# Fitting a nanobody to a DUF3081 protein

A surface that mixes greasy side chains with polar loops poses two chemical problems at once. A binder must cover the nonpolar patches closely, and it must supply partners for the polar groups that it shields from water. The site on this DUF3081 domain-containing protein from Neptuniibacter was such a surface, built from helix, strand and loop.

The target sequence: MYSEKELKVDLVKTLSVFNTVLDHGEKLSDGHYLYSGIQAKHDQDGYTLTLLDSQVTLNLFFHNKYQAQFERRSHFDEFLHKIERIYHKHH

The starting nanobody: EVQLVESGGGLVQAGGSLRLSCAASGSISNSLDIGWYRQAPGKQRVVVASIRYGNLIYYSNSVKGRFTISRDNAKNTVYLQMNSLKPEDTAVYYCWLGDVYQNDYWGQGTQVTVSS

Residues are numbered sequentially along each chain, without an antibody numbering scheme. All structures and changes in binding were computed, and none was measured in the laboratory. Each round made one or more swaps in the reference, the best nanobody up to that point.

At the start, the nanobody's three binding loops (CDR1, CDR2 and CDR3) and part of its framework surrounded the target's Phe62 and His63. The loops also reached the helical surface running from target Leu11 to Asn19.

## CDR2 and the target's strands

Round 1 put valine in place of Arg52 in CDR2, and the variant came out far behind in the prediction. The arginine had lain against target Leu49 and Phe62 while hydrogen bonding to the backbone of Gly46, Tyr47 and Phe61. With valine, the nanobody could not be placed reliably. A short hydrocarbon side chain probably lacked both the reach and the hydrogen bond donors that this position needed.

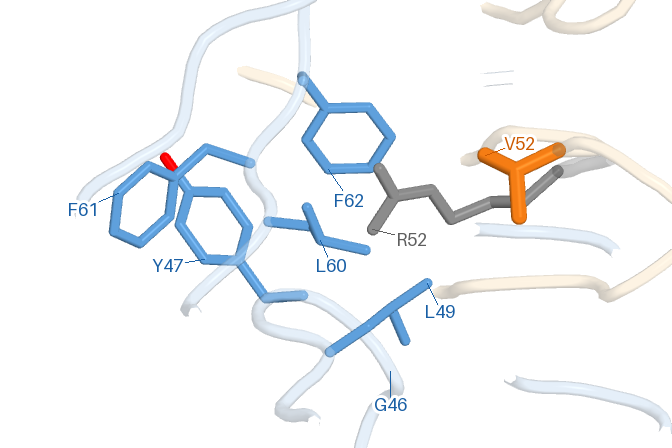
Valine in place of Arg52, overlaid on the reference pose near target Gly46, Tyr47, Phe61 and Phe62, with the old side chain gray, the new one orange and target residues blue. The close-ups each come from a single predicted structure, whose polar contacts are dashed; the text goes by what most predictions agree on, which may be fewer bonds.

Valine in place of Ser50, in round 2, was predicted to be harmless but no help. Either side chain rested on target Phe62, so the serine hydroxyl seemed dispensable, although binder Asp33 lost its own contact with that ring. Serine was kept.

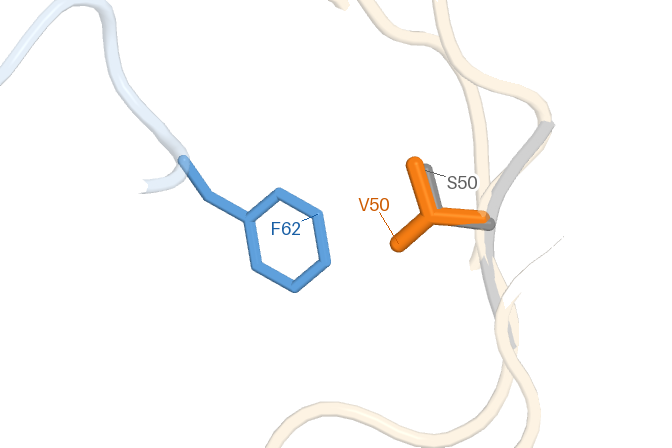
Valine in place of Ser50, beside target Phe62.

## CDR3 and CDR1 around the target's loops

Round 3 combined three CDR3 swaps: leucine in place of Asp99, glutamine in place of Val100 and glutamate in place of Gln102. The variant was predicted to bind more tightly and became the reference. Valine had simply rested on target Val12, whereas Gln100 lay against Leu11 and Val12 and hydrogen bonded to their backbone. Position 99, previously only grazing target Asn64, now bonded to it through its own backbone, while position 102 lost that bond. Glutamine's amide plausibly suited the exposed backbone, but the gain belonged to the three swaps together.

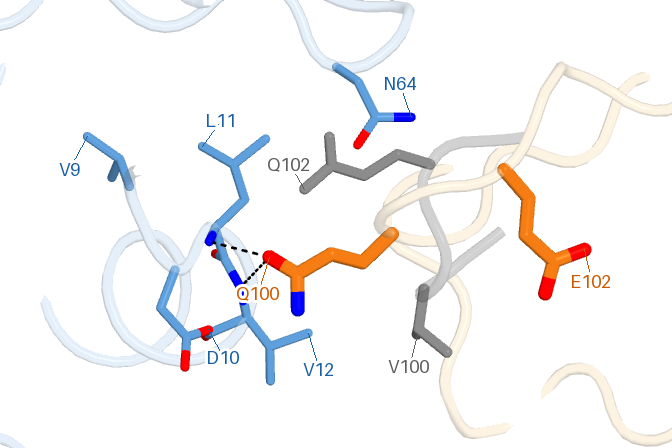
Glutamine in place of Val100 and glutamate in place of Gln102, near target Leu11, Val12 and Asn64.

In round 4, glutamate in place of Asp33 in CDR1 was predicted to stabilize the complex, and it was carried forward. Like aspartate, it touched target Phe62, but it also hydrogen bonded to the backbone of His63. One extra methylene probably brought the same charged group within reach of a partner. Elsewhere, binder Leu56 shifted from target Leu49 to Asn19.

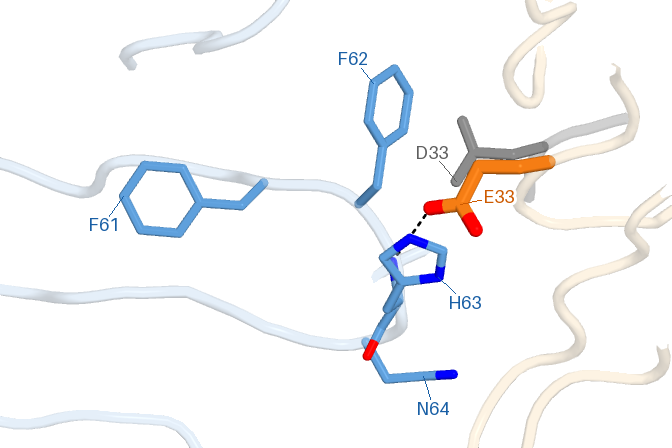
Glutamate in place of Asp33, beside target Phe62 and His63.

## CDR2 and CDR3 across the site

Lysine in place of Leu56 and leucine in place of Gln100 made up round 5, which was predicted to bind far more weakly. Leu56 had covered target Phe18 and Asn19, and Gln100 had been bonding to target Asp10 as well as the Leu11 and Val12 backbone. No dependable pose emerged. A charge beside an aromatic patch or the loss of the amide could each have been responsible.

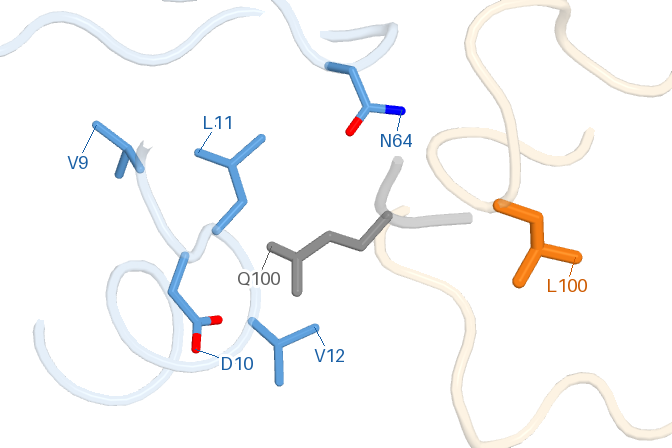
Leucine in place of Gln100, superposed on the reference pose near target Asp10, Leu11 and Val12.

Round 6, with threonine in place of Arg52 and glutamate in place of Gln100, fell far behind in the prediction. It gave no trustworthy model of the complex. Threonine, like valine, was probably too short to reach arginine's backbone partners. Glutamate would also have set a negative charge beside target Asp10, though its separate cost was unknown.

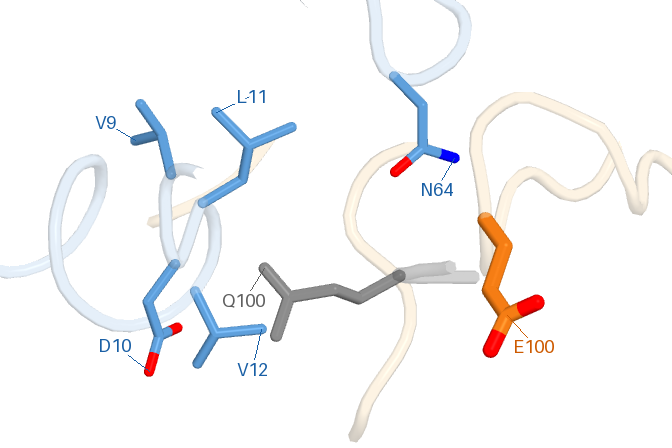
Glutamate in place of Gln100, overlaid on the reference pose near target Asp10, Leu11 and Val12.

Asparagine in place of Asp104, in round 7, was predicted to be very harmful. The CDR3 aspartate had touched and hydrogen bonded to target His63, but asparagine bonded to Asn64 instead. Binder Trp96 also lost contact with target Phe62, Leu56 left Asn19, and Gln100 lost its bond to the Leu11 backbone. Since the two side chains were nearly the same size, the carboxylate seemed the better partner for the histidine.

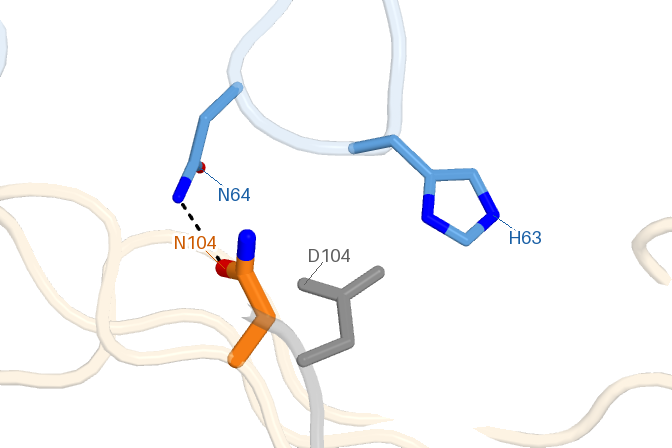
Asparagine in place of Asp104, beside target His63 and Asn64.

Round 8 placed glutamate at Tyr101 and was predicted to destabilize the complex severely. The tyrosine had leaned on target Lys8 and bonded through its backbone to Asn64. Glutamate might have paired with the lysine, yet the pose became uncertain. Losing the ring and adding an acid near target Asp10 may have outweighed that attraction.

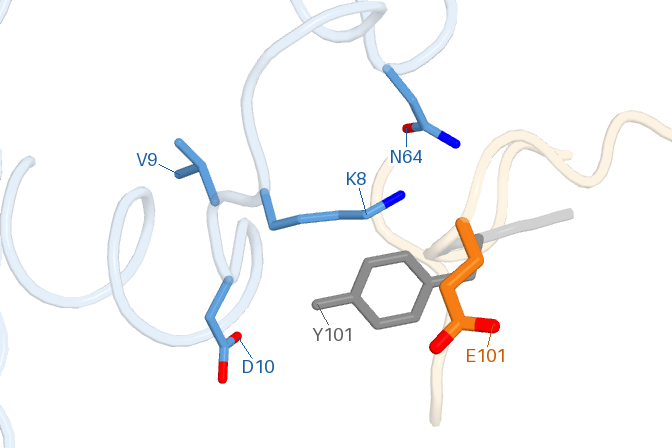
Glutamate in place of Tyr101, near target Lys8, Asp10 and Asn64.

With threonine in place of Arg52 and phenylalanine in place of Tyr58, round 9 was predicted to bind much more weakly. Tyr58 had spread over target Asp45, Gly46, Tyr47 and Phe62. The variant had no settled pose, but losing the arginine could have explained that alone, so little was learned about the tyrosine hydroxyl.

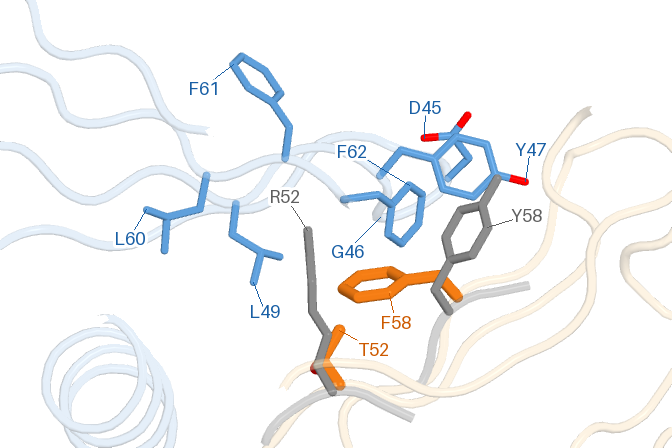
Threonine in place of Arg52 and phenylalanine in place of Tyr58, near target Asp45, Gly46, Tyr47 and Phe62.

## The helical face and its neighbors

Aspartate in place of Leu32 in CDR1 put round 10 far behind in the prediction. Leucine had nestled against target Leu11 and Val12, and without it the complex could not be modelled with confidence. Those hydrocarbon side chains presumably offered a carboxylate nothing in return for the water it would have to shed.

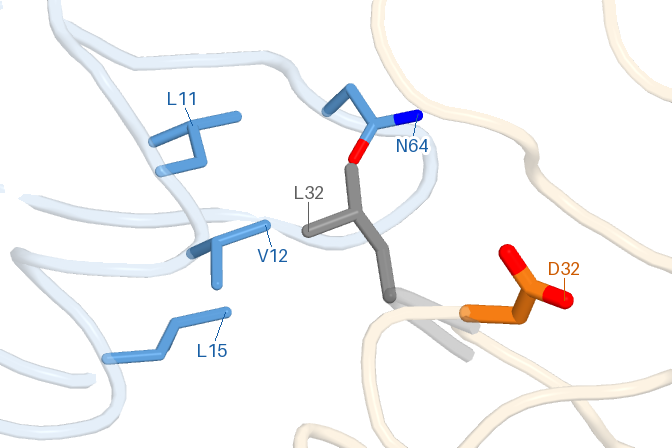
Aspartate in place of Leu32, near target Leu11, Val12 and Leu15.

Round 11 brought proline in place of Leu32, phenylalanine in place of Tyr101 and serine in place of Asp104. It came out behind in the prediction, though less drastically. Proline, also nonpolar, kept the contacts with target Leu11 and Val12. Phe101 touched target Lys8 and Asp10 but lacked the backbone bond to Asn64, and Ser104 made no lasting contact. Binder Tyr37 and Trp96 rearranged their bonds around target His63, perhaps partly compensating. The loss could not be assigned to one swap.

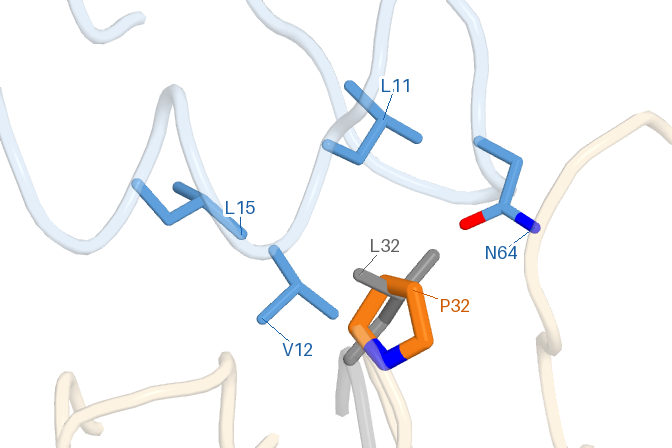
Proline in place of Leu32, beside target Leu11 and Val12.

In round 12, tryptophan in place of Tyr53, asparagine in place of Gly54 and tyrosine in place of Asp104 were together predicted to be strongly harmful. Tyr53 had rested on target Val12 and Leu15, and Gly54 had only brushed Asn19. No reliable pose remained. Every swap added bulk, so crowding was possible, but the carboxylate facing target His63 was gone too.

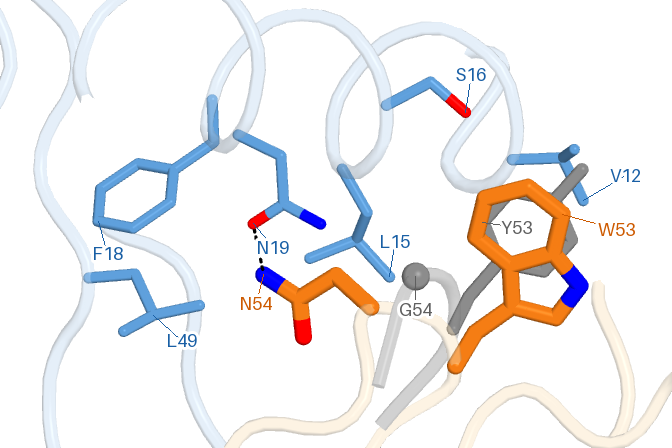
Tryptophan in place of Tyr53 and asparagine in place of Gly54, near target Val12, Leu15 and Asn19.

Round 13 introduced phenylalanine in place of Leu32 and tyrosines in place of Leu56 and Asp104, and the complex was predicted to be far less stable. The leucines had covered target Leu11 and Val12, and Phe18 and Asn19, respectively. The variant's placement was unresolved. Because it again lacked the aspartate at target His63, neither leucine swap could be judged on its own.

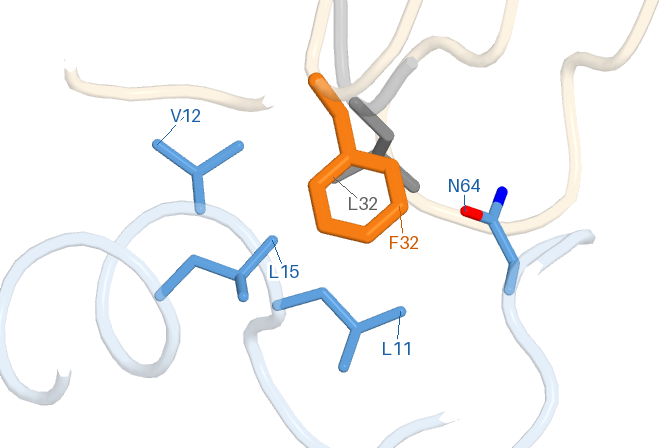
Phenylalanine in place of Leu32, near target Leu11, Val12 and Leu15.

Alanine in place of Gly54, in round 14, left predicted binding about the same. The added methyl group turned a glancing contact with target Asn19 into a closer one, while binder Leu32 traded target Val12 for Asn64. There was apparently room for a small side chain but no benefit, and glycine stayed.

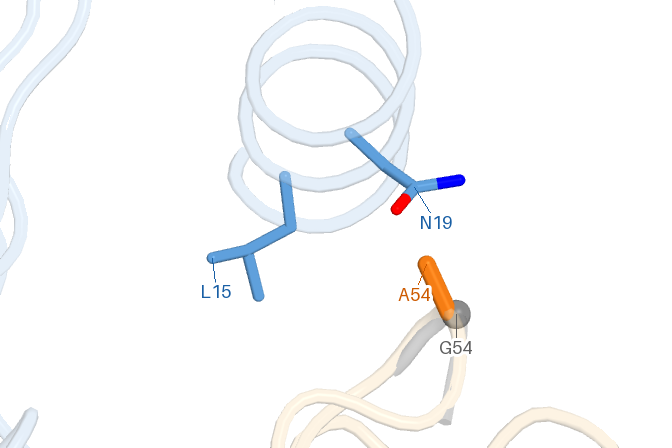
Alanine in place of Gly54, near target Leu15 and Asn19.

## CDR2, CDR3 and the flanks of the site

Asparagines in place of Ser50 and Tyr101 sent round 15 far behind in the prediction. The serine had touched target Phe62 and the tyrosine Lys8 and Asn64, but the variant had no credible pose. Removing the ring at 101 echoed round 8, although an amide against Phe62 might also have contributed.

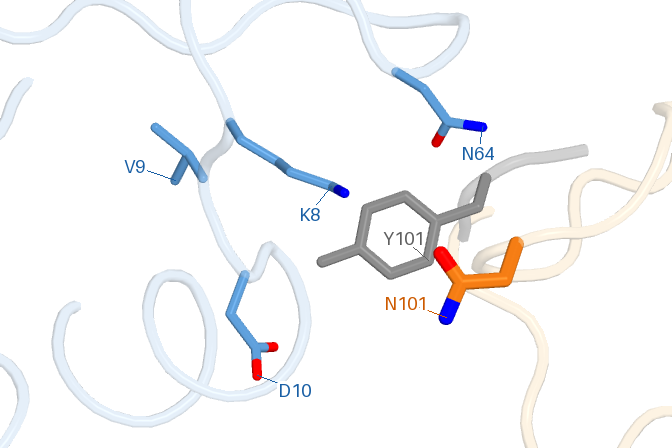
Asparagine in place of Tyr101, near target Lys8, Asp10 and Asn64.

Round 16 had proline in place of Arg52, lysine in place of Tyr101 and phenylalanine in place of Asp104. Binding was predicted to be far weaker, and the pose was indeterminate. The swaps removed the arginine's backbone bonds, the ring against target Lys8 and the acid at His63. Each position had already proved sensitive alone, so no single cause stood out.

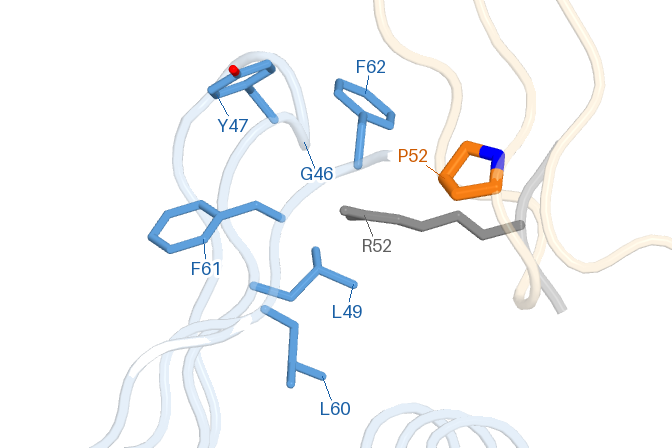
Proline in place of Arg52, near target Gly46, Tyr47, Phe61 and Phe62.

In round 17, glycine in place of Asn55 was predicted to be helpful and entered the reference. Neither residue made steady contact with the target. Neighboring Leu56, however, moved from target Phe18 and Asn19 onto Leu49, and Arg52 gave up its bond to the Gly46 backbone. These contacts did not clearly explain the gain. Glycine tolerates unusual backbone angles and may have eased the CDR2 turn.

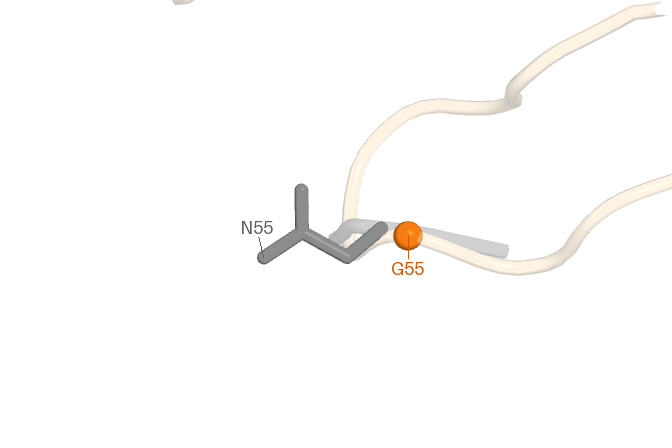
Glycine in place of Asn55, with no target residue near enough to be shown.

Alanine in place of Tyr53 and tyrosine in place of Leu56 came out ahead in the prediction in round 18, and both were kept. Ala53 retained the contacts with target Val12 and Leu15, but lost those with Ser16 and Asn19. The backbone bond to Asn19 passed to binder Gly54. Where leucine had touched only target Leu49, Tyr56 also reached Phe18, Leu22 and Gly46. Binder Tyr58 gained a hydrogen bond to target Asp45 and Leu32 reached Asn64, while Arg52 lost its bond to the Tyr47 backbone.

The broad ring plausibly covered the nonpolar patch better, perhaps helped by the smaller residue at 53, but the swaps were not separated. Tyr56 had also appeared in round 13, a reminder that a combination cannot pass judgment on each of its members.

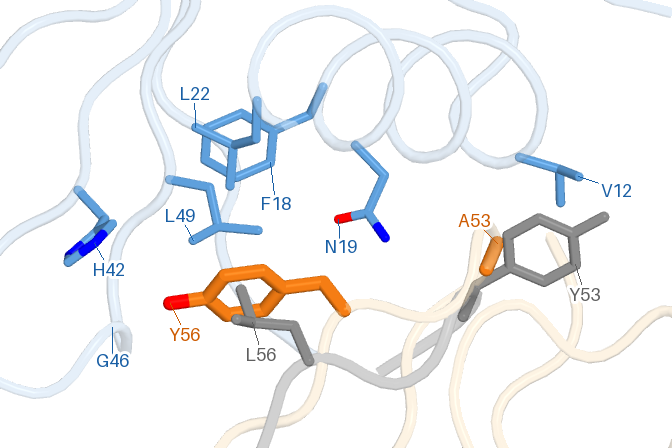
Tyrosine in place of Leu56 and alanine in place of Tyr53, near target Val12, Phe18, Leu22 and Leu49.

## The whole interface

The round 18 design was the best overall. It carried Glu33, Ala53, Gly55, Tyr56, Leu99, Gln100 and Glu102, and it came out far ahead of the starting nanobody in the prediction, with a confidently modelled interface.

Its sequence: EVQLVESGGGLVQAGGSLRLSCAASGSISNSLEIGWYRQAPGKQRVVVASIRAGGYIYYSNSVKGRFTISRDNAKNTVYLQMNSLKPEDTAVYYCWLGLQYENDYWGQGTQVTVSS

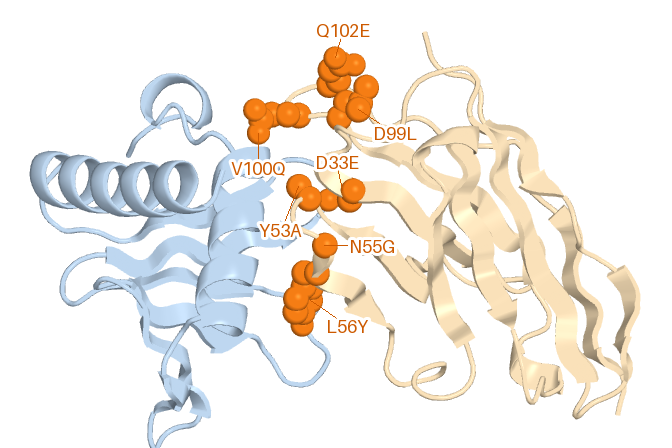
The final complex, with the target pale blue, the nanobody pale orange and side chains that differ from the start as orange spheres.

Around target Phe62 and His63, the predictions favored long or charged side chains with well-placed partners: binder Arg52 reaching the Phe61 backbone, Glu33 reaching the His63 backbone and Asp104 bonding to the histidine. Binder Tyr37, Tyr58, Trp96 and Trp106 supplied an aromatic surround, though none was tested alone.

On the helical face, the predictions favored nonpolar cover, with binder Leu32 on target Leu11, Val12 and Leu15. As parts of combinations, they also favored a small residue at 53, tyrosine at 56 over target Phe18, Leu22 and Leu49, and glutamine at 100 beside Asp10. Tyrosine remained the preferred residue at 101, and glycine was preferred at 55 despite lying away from the target.

The changes to avoid, by the same predictions, were shortening Arg52, neutralizing Asp104 and placing an acid at 32 or 101. Small nonpolar swaps at 50 and 54 were tolerated but brought no predicted gain.